# Designing a nanobody against a bacterial nucleotidyl transferase domain protein

The target is a bacterial polymerase nucleotidyl transferase domain-containing protein.

Target sequence: MSKKEIEKILRRNKAILKKYKVSKVGIFGSFATGKTKKKSDVDLLVEFEDVIDLFDFVHLTDEIQKVLKVKVDLSTPDAIKPYIKPMILREVEWIEGL

Starting nanobody, numbered sequentially along the chain: DVQLVESGGGLVQAGGSLRLSCAASGFIFSESNMYWGRQAPGKGREWVSGISSSGHKAAYASSVKGRFTISRDNAKNTLYLQMNNLKPEDTALYYCVKLGYSLDDDDDGNGPYIYWGQGTQVTVSS

Every structure and binding outcome here comes from computation, and nothing has been measured.

## CDR2 near target Val51 and CDR3 near target Ser75

Q: In the starting design, which serves as the current lead, binder Ala59 in CDR2 only grazes target Val51. What does Ala59Pro do?

A: Predicted binding is weaker, so Ala59 stays. The candidate has no reliable modelled position on the target. Proline restricts the backbone and removes an amide hydrogen, which may disturb this stretch of CDR2.

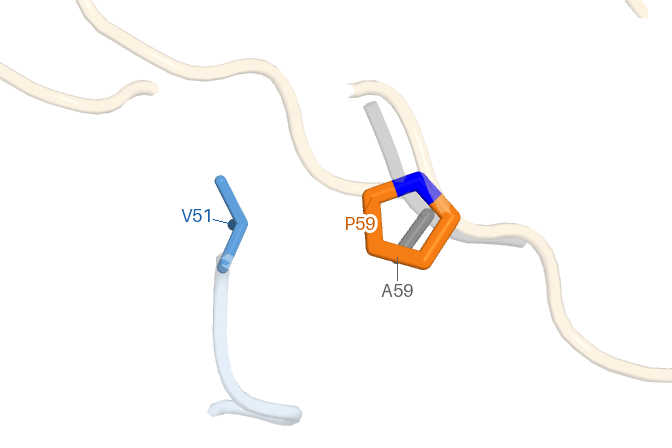
Ala59Pro beside target Val51, with the old side chain in gray, the new one in orange and the target in blue. Here and below, any dashes link polar atoms that lie close in one sampled model; a bond that most other predictions lack is treated as absent in the text.

Q: Binder Ser102 in CDR3 rests against target Ser75, hydrogen-bonds to it, and shares a backbone hydrogen bond with target Ala79. How does Ser102Asp fare?

A: It is expected to reduce affinity and is set aside. The complex is too uncertain to show new contacts. In the loop's present position, a charged carboxylate may be a poor substitute for a small hydroxyl pressed against target Ser75.

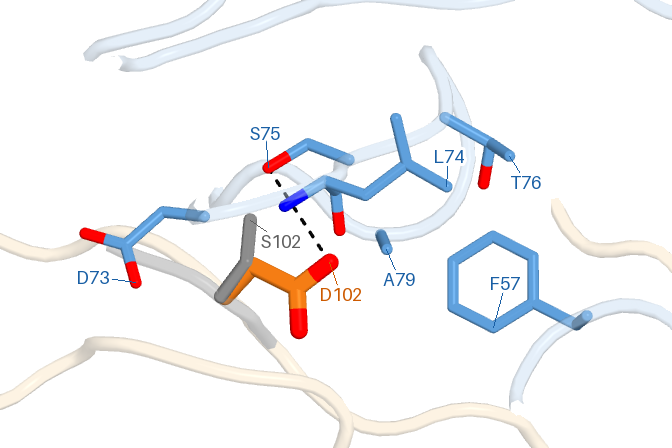
Ser102Asp among target residues including Asp73, Ser75 and Ala79.

Q: What if Ala59Val enlarges the binder side chain that brushes target Val51?

A: The result is a predicted loss, and the current lead stands. Two valines could in principle pack together, but no dependable arrangement emerges, so the contacts cannot explain the loss.

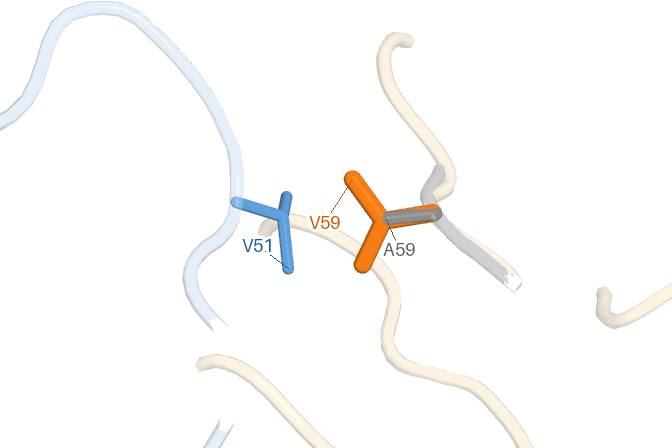
Ala59Val laid onto the current lead's pose, next to target Val51.

## Across the CDRs and the nearby framework

Q: Binder Ile28 lies against target Pro82, while binder Ser52 and Gly100 lightly touch target Val51 and Ala79, respectively. What comes of Ile28Thr + Ser52Asn + Gly100Asn?

A: The candidate is predicted to bind more weakly and is dropped. Its placement is uncertain, and with a mutation in each CDR, no single one can be blamed.

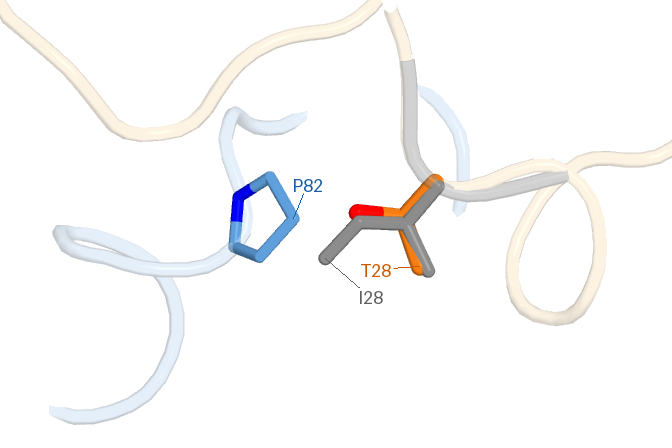
Ile28Thr laid onto the current lead's pose, beside target Pro82.

Q: Binder Asn33 contacts target Asp78 and hydrogen-bonds to it through the backbone, and binder Tyr35 leans on target Leu54. What is the effect of Asn33Ser + Tyr35Leu in CDR1?

A: The pair is expected to reduce affinity, and neither is kept. No trustworthy complex is predicted. Both side chains shrink, so looser packing is plausible, though their effects cannot be separated.

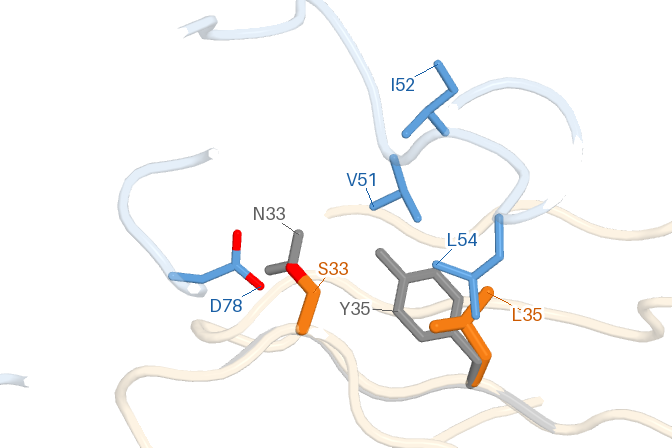
Asn33Ser + Tyr35Leu laid onto the current lead's pose, with target Val51, Ile52, Leu54 and Asp78.

Q: Binder Gly50 in CDR2 sits just within reach of target Val51. What happens with Gly50Glu?

A: Predicted binding weakens, so glycine remains. The modelled geometry is unreliable, but glutamate may demand more room than the site offers, and its charge may sit poorly near target Asp53.

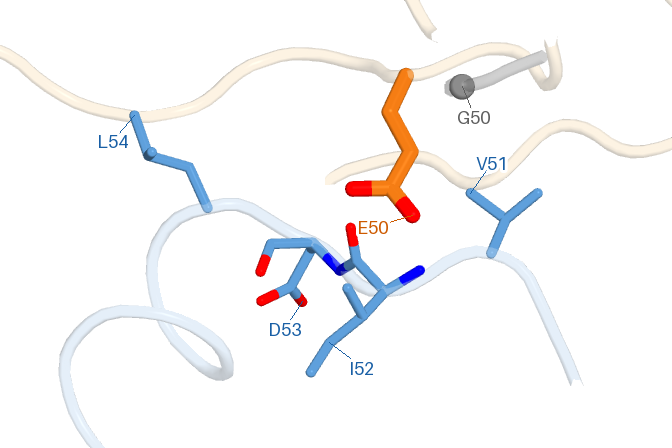
Gly50Glu alongside target Val51, Ile52, Asp53 and Leu54.

## CDR3 along target Asp73 to Ser75

Q: Ser102Ala removes the hydroxyl from the binder serine that hydrogen-bonds to target Ser75 and pairs with the backbone of target Ala79. Does that matter?

A: It brings a predicted loss and is not carried forward. The candidate cannot be placed with confidence. Since both alanine and aspartate fall short on the starting design, this pose probably makes use of the serine hydroxyl.

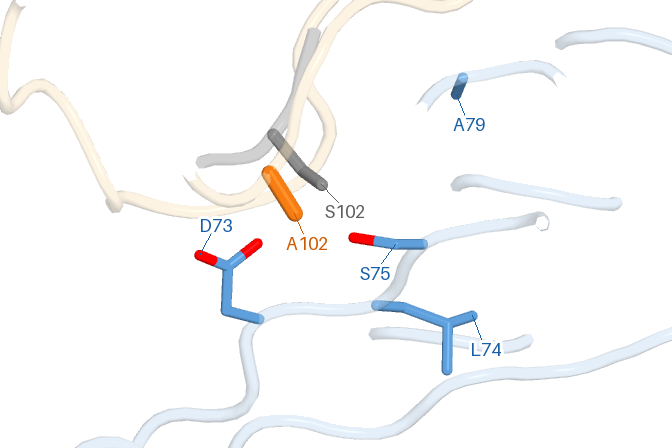
Ser102Ala with target Asp73, Leu74, Ser75 and Ala79.

Q: Neither Gly109 nor Pro112 in the binder's CDR3 makes lasting contact with the target. What does Gly109Asn + Pro112Thr do?

A: Predicted binding is stronger, and this candidate becomes the current lead. Binder Thr112 packs against target Phe57 and hydrogen-bonds to target Asp73, through both backbone and side chain, and to the backbone of target Leu74. Binder Asn109 finds no steady partner.

The pose also shifts. Binder Ala59 settles onto target Val51, binder Ser102 loses its hydrogen bonds to target Ser75 and Ala79, and binder Leu103 leaves target Phe28. Threonine offers an amide hydrogen and a hydroxyl that proline lacks, which plausibly suits this target strand, although neither mutation is tested alone.

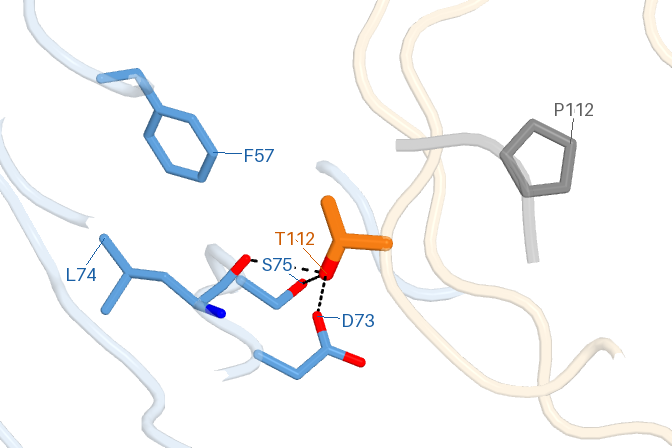
Pro112Thr with target Phe57, Asp73, Leu74 and Ser75, the earlier binder laid onto the candidate's pose.

Q: Binder Glu31 now only skims target Asp78 and Pro82, binder Ala59 rests on target Val51, and binder Gly111 grazes target Asp73. How does Glu31Ser + Ala59Thr + Gly111Lys compare?

A: Predicted binding is about the same, and the current lead is retained. Binder Lys111 forms a salt bridge with target Asp43 and lies against target Asp73. Binder Thr59 keeps the packing with target Val51 and hydrogen-bonds to its backbone, while binder Ser31 hardly meets target Asp78. The new polar contacts may only repay the cost of displacing water, or the mutations may offset one another.

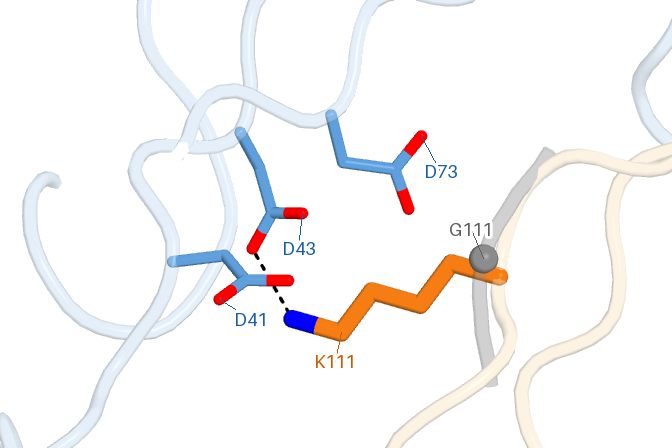
Gly111Lys near target Asp41, Asp43 and Asp73.

Q: Binder Thr112 touches target Phe57 and hydrogen-bonds with target Asp73 and Leu74. What follows from Thr112Glu?

A: A large predicted loss follows, and threonine stays. No credible bound arrangement is found. Glutamate probably breaks the hydroxyl's hydrogen bonds while bringing a negative charge close to target Asp73.

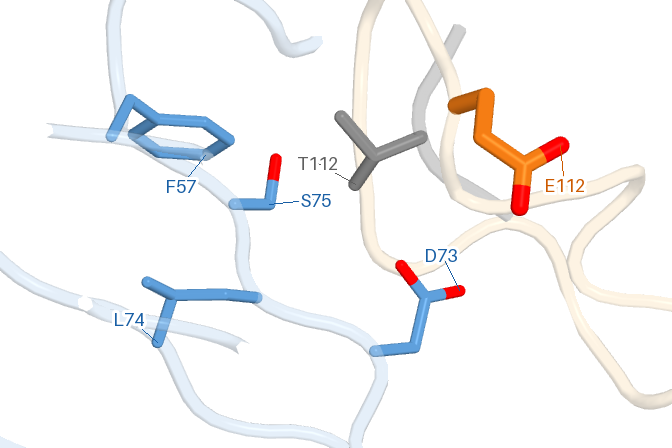
Thr112Glu laid onto the current lead's pose, with target Phe57, Asp73, Leu74 and Ser75.

## Around target Leu54, Phe57 and Ala79

Q: Binder Tyr35 packs against target Leu54. What does Tyr35Phe, which keeps the ring and removes the hydroxyl, change?

A: It is expected to reduce affinity, so tyrosine is kept. The complex is poorly defined, and the known packing contact does not explain why the hydroxyl should matter.

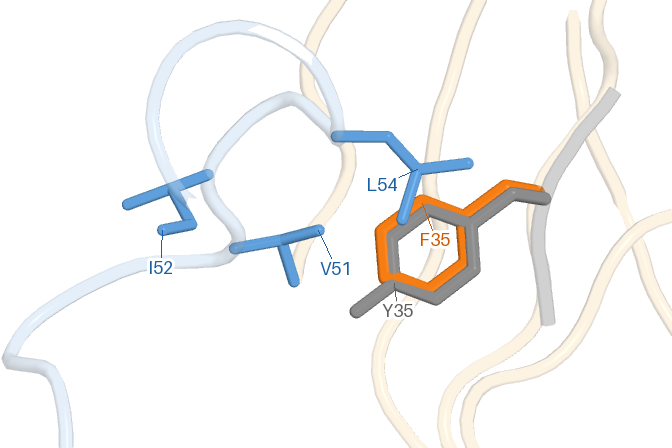
Tyr35Phe beside target Val51, Ile52 and Leu54.

Q: Binder Gly100 in CDR3 makes only glancing contact with target Ala79. How does Gly100Ile fare?

A: It is expected to enhance affinity greatly and joins the current lead. Binder Ile100 lies against target Lys81, and binder Tyr101 gains a backbone-to-backbone hydrogen bond with that lysine. Binder Lys98 hydrogen-bonds to the backbone of target Asp78, and binder Glu31 forms a salt bridge with target Lys85, though binder Leu99 leaves target Leu54. Isoleucine likely covers the hydrocarbon part of the lysine side chain and stiffens the loop, helping its neighbors line up.

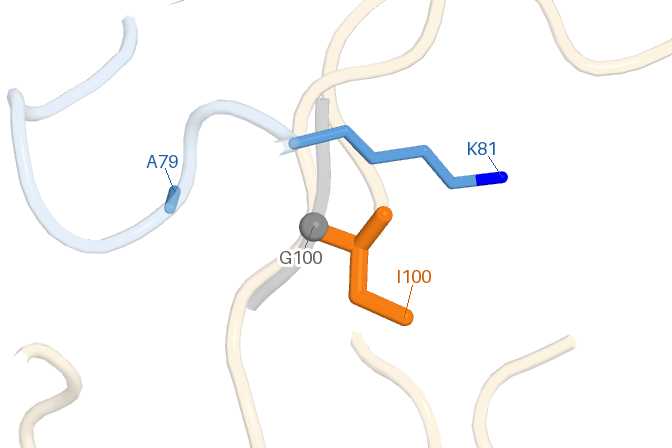
Gly100Ile with target Ala79 and Lys81.

Q: Binder Ala58 brushes target Val51. Binder Thr112 now nestles against target Phe57, Leu74 and Ser75, with hydrogen bonds along target Asp73 to Ser75. What does Ala58Val + Thr112Phe bring?

A: Predicted binding is much weaker, and both mutations are discarded. Binder Val58 still only brushes target Val51. Binder Phe112 packs with target Phe57 and Leu74 and keeps its backbone bond to target Asp73, but the side-chain hydrogen bonds vanish.

Elsewhere, binder Leu99 trades target Phe57 and Ala79 for Leu54, which binder Trp47 also reaches, and binder Tyr101 hydrogen-bonds to target Asp43. Losing the threonine hydroxyl is a likely cause, consistent with Thr112Glu, though Ala58Val may contribute.

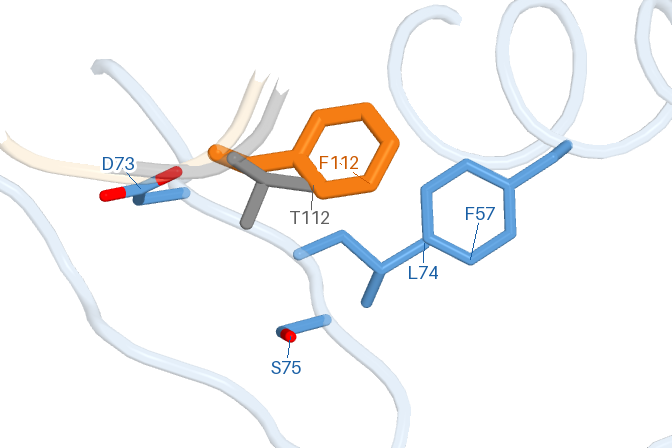
Thr112Phe with target Phe57, Asp73, Leu74 and Ser75.

## CDR3 and CDR1 around target Asp78 to Ile88

Q: Binder Tyr101 sits among target Phe28, Ser75, Ala79, Ile80, Ile84 and Ile88, and its backbone pairs with those of target Ala79 and Lys81. What happens with Tyr101Asn?

A: This is a predicted loss, so Tyr101 remains. Binder Asn101 hydrogen-bonds to target Ser75 and stays against target Ala79 and Ile80, but no longer reaches target Phe28, Ile84 or Ile88. The backbone bond to target Lys81 goes, as does the packing of binder Ile100 and Ser102 on it. A short amide apparently cannot fill this largely hydrophobic site, even with binder Leu103 moving onto target Ile88.

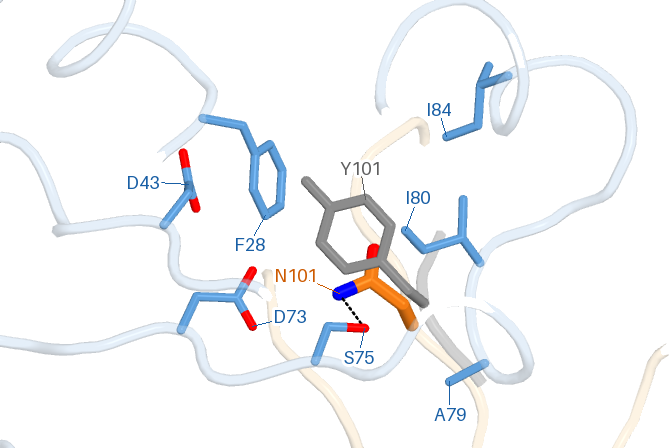
Tyr101Asn among target residues including Phe28, Ser75, Ala79, Ile80 and Ile84.

Q: Binder Asn33 has packing and a backbone hydrogen bond with target Asp78, binder Ser102 now rests on target Lys81, and binder Asp105 has no stable partner. How does Asn33Tyr + Ser102Asp + Asp105Pro compare?

A: The trio gives a predicted gain and is carried into the current lead. Binder Tyr33 keeps the contacts with target Asp78 and also reaches target Val51. Binder Asp102 adds a salt bridge to target Lys81 and a hydrogen bond to target Tyr83, while binder Pro105 just grazes target Lys35. The backbone of binder Leu103 also bonds to target Tyr83, and binder Asp104 gives up its salt bridge with target Lys81.

Ser102Asp alone is a predicted loss on the starting design, where the position faces target Ser75. Facing a lysine, the same charge plausibly fits better, though the gain cannot be assigned to any one mutation.

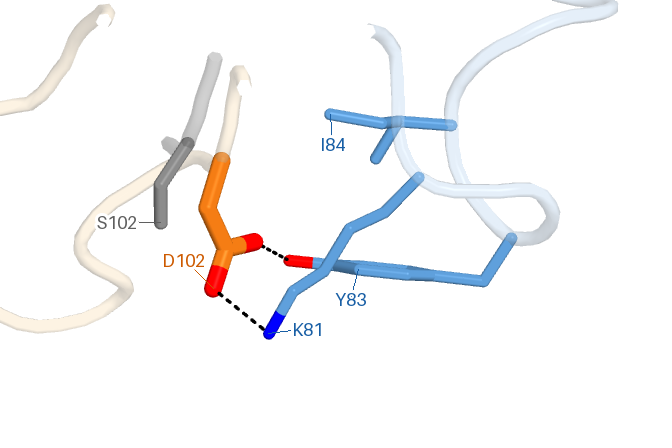
Ser102Asp with target Lys81, Tyr83 and Ile84.

Q: Binder Ile28 in CDR1 lies on target Pro82. What is the effect of Ile28Asp?

A: Expected affinity is essentially unchanged, and the current lead keeps isoleucine. Binder Asp28 scarcely reaches target Pro82, which suggests that this packing contributes little.

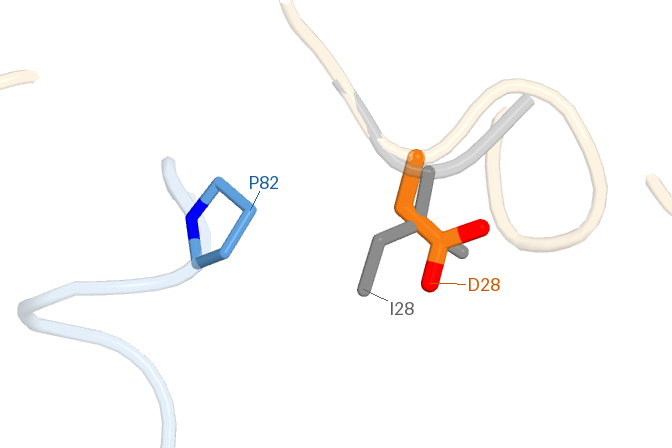
Ile28Asp next to target Pro82.

Q: Binder Leu99 contacts target Phe57 and Ala79, binder Ile100 leans on target Lys81, and binder Asn110 skims target Asp73. What comes of Leu99His + Ile100Glu + Asn110Arg?

A: The set is expected to reduce affinity sharply and is dropped. Salt bridges do form, from binder Glu100 to target Lys81 and from binder Arg110 to target Asp43 and Asp73, and binder His99 touches target Leu54, Phe57 and Ala79.

However, binder Glu31, Lys98 and Tyr101 lose their respective links to target Lys85, Asp78 and Ile84. Polar groups at binder positions 99 and 100 may cost more to bury than the new charge pairs return, but no mutation is isolated here.

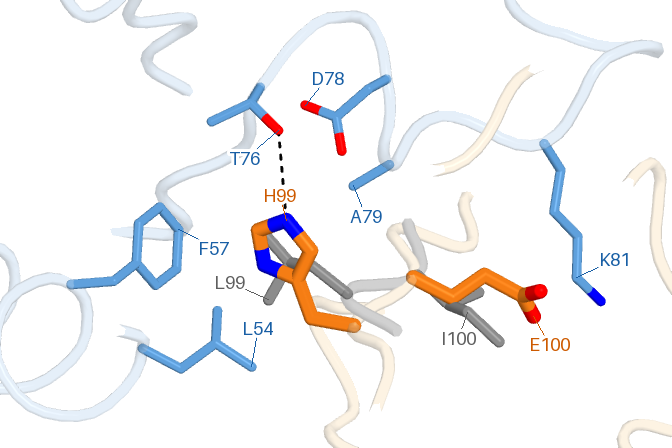
Leu99His + Ile100Glu among target residues including Leu54, Phe57, Ala79 and Lys81.

## CDR2 along target Glu49 to Asp53

Q: Binder Gly50 still makes only faint contact with target Val51. What does Gly50Tyr do?

A: Predicted binding is far weaker, so Gly50 stays. Binder Tyr50 packs along target Val51, Ile52 and Asp53 and hydrogen-bonds to the Val51 backbone. Binder Tyr35 gains a hydrogen bond to the backbone of target Ile52, and binder Lys98 a salt bridge with target Asp78.

In exchange, binder Lys57, Ala59 and Tyr101 lose their respective contacts with target Glu49, Val51 and Ile88. Together with Gly50Glu, this suggests that a bulky side chain here unsettles the wider interface.

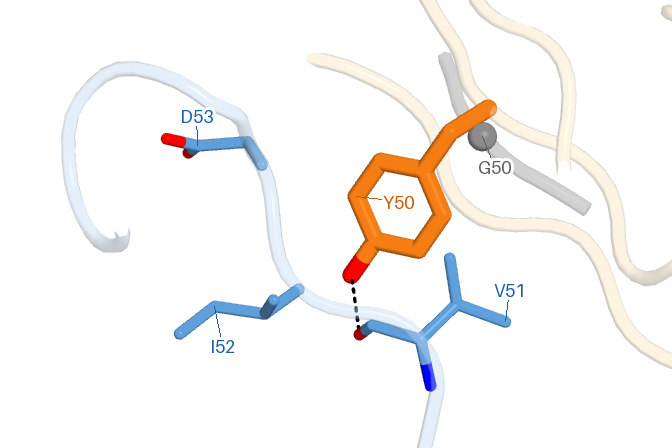
Gly50Tyr alongside target Val51, Ile52 and Asp53.

## The whole interface

The best design overall carries Asn33Tyr + Gly100Ile + Ser102Asp + Asp105Pro + Gly109Asn + Pro112Thr. Its predicted binding is much stronger than that of the starting design, and its interface is modelled with confidence.

Final sequence: DVQLVESGGGLVQAGGSLRLSCAASGFIFSESYMYWGRQAPGKGREWVSGISSSGHKAAYASSVKGRFTISRDNAKNTLYLQMNNLKPEDTALYYCVKLIYDLDPDDDNNGTYIYWGQGTQVTVSS

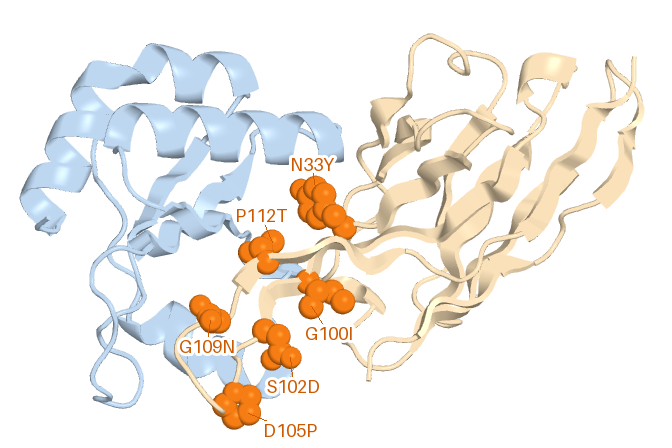
The final complex, with the target in pale blue, the binder in pale orange and the side chains that differ from the start as orange spheres.

The predictions favor an interface carried mainly by CDR3. They favor hydrophobic binder Ile100 against target Lys81, and the large ring of binder Tyr101 among target Phe28, Ile80, Ile84 and Ile88. At binder position 112 they favor threonine, whose small side chain and hydroxyl suit the target strand from Asp73 to Ser75. Binder Asp102 appears suitable once it faces target Lys81 and Tyr83, and binder Leu99 supplies nonpolar packing with target Phe57 and Ala79.

In CDR1, the favored design has Tyr33 against target Val51 and Asp78, and Tyr35, hydroxyl included, against target Leu54. Binder position 28 looks more tolerant.

The predictions argue against bulk at binder position 50, proline or valine at 59 in the starting pose, a short polar side chain at 101, and an acid, or probably an aromatic ring, at 112. They also give no reward for added salt bridges or hydrogen bonds that come at the expense of the packing around binder Tyr101.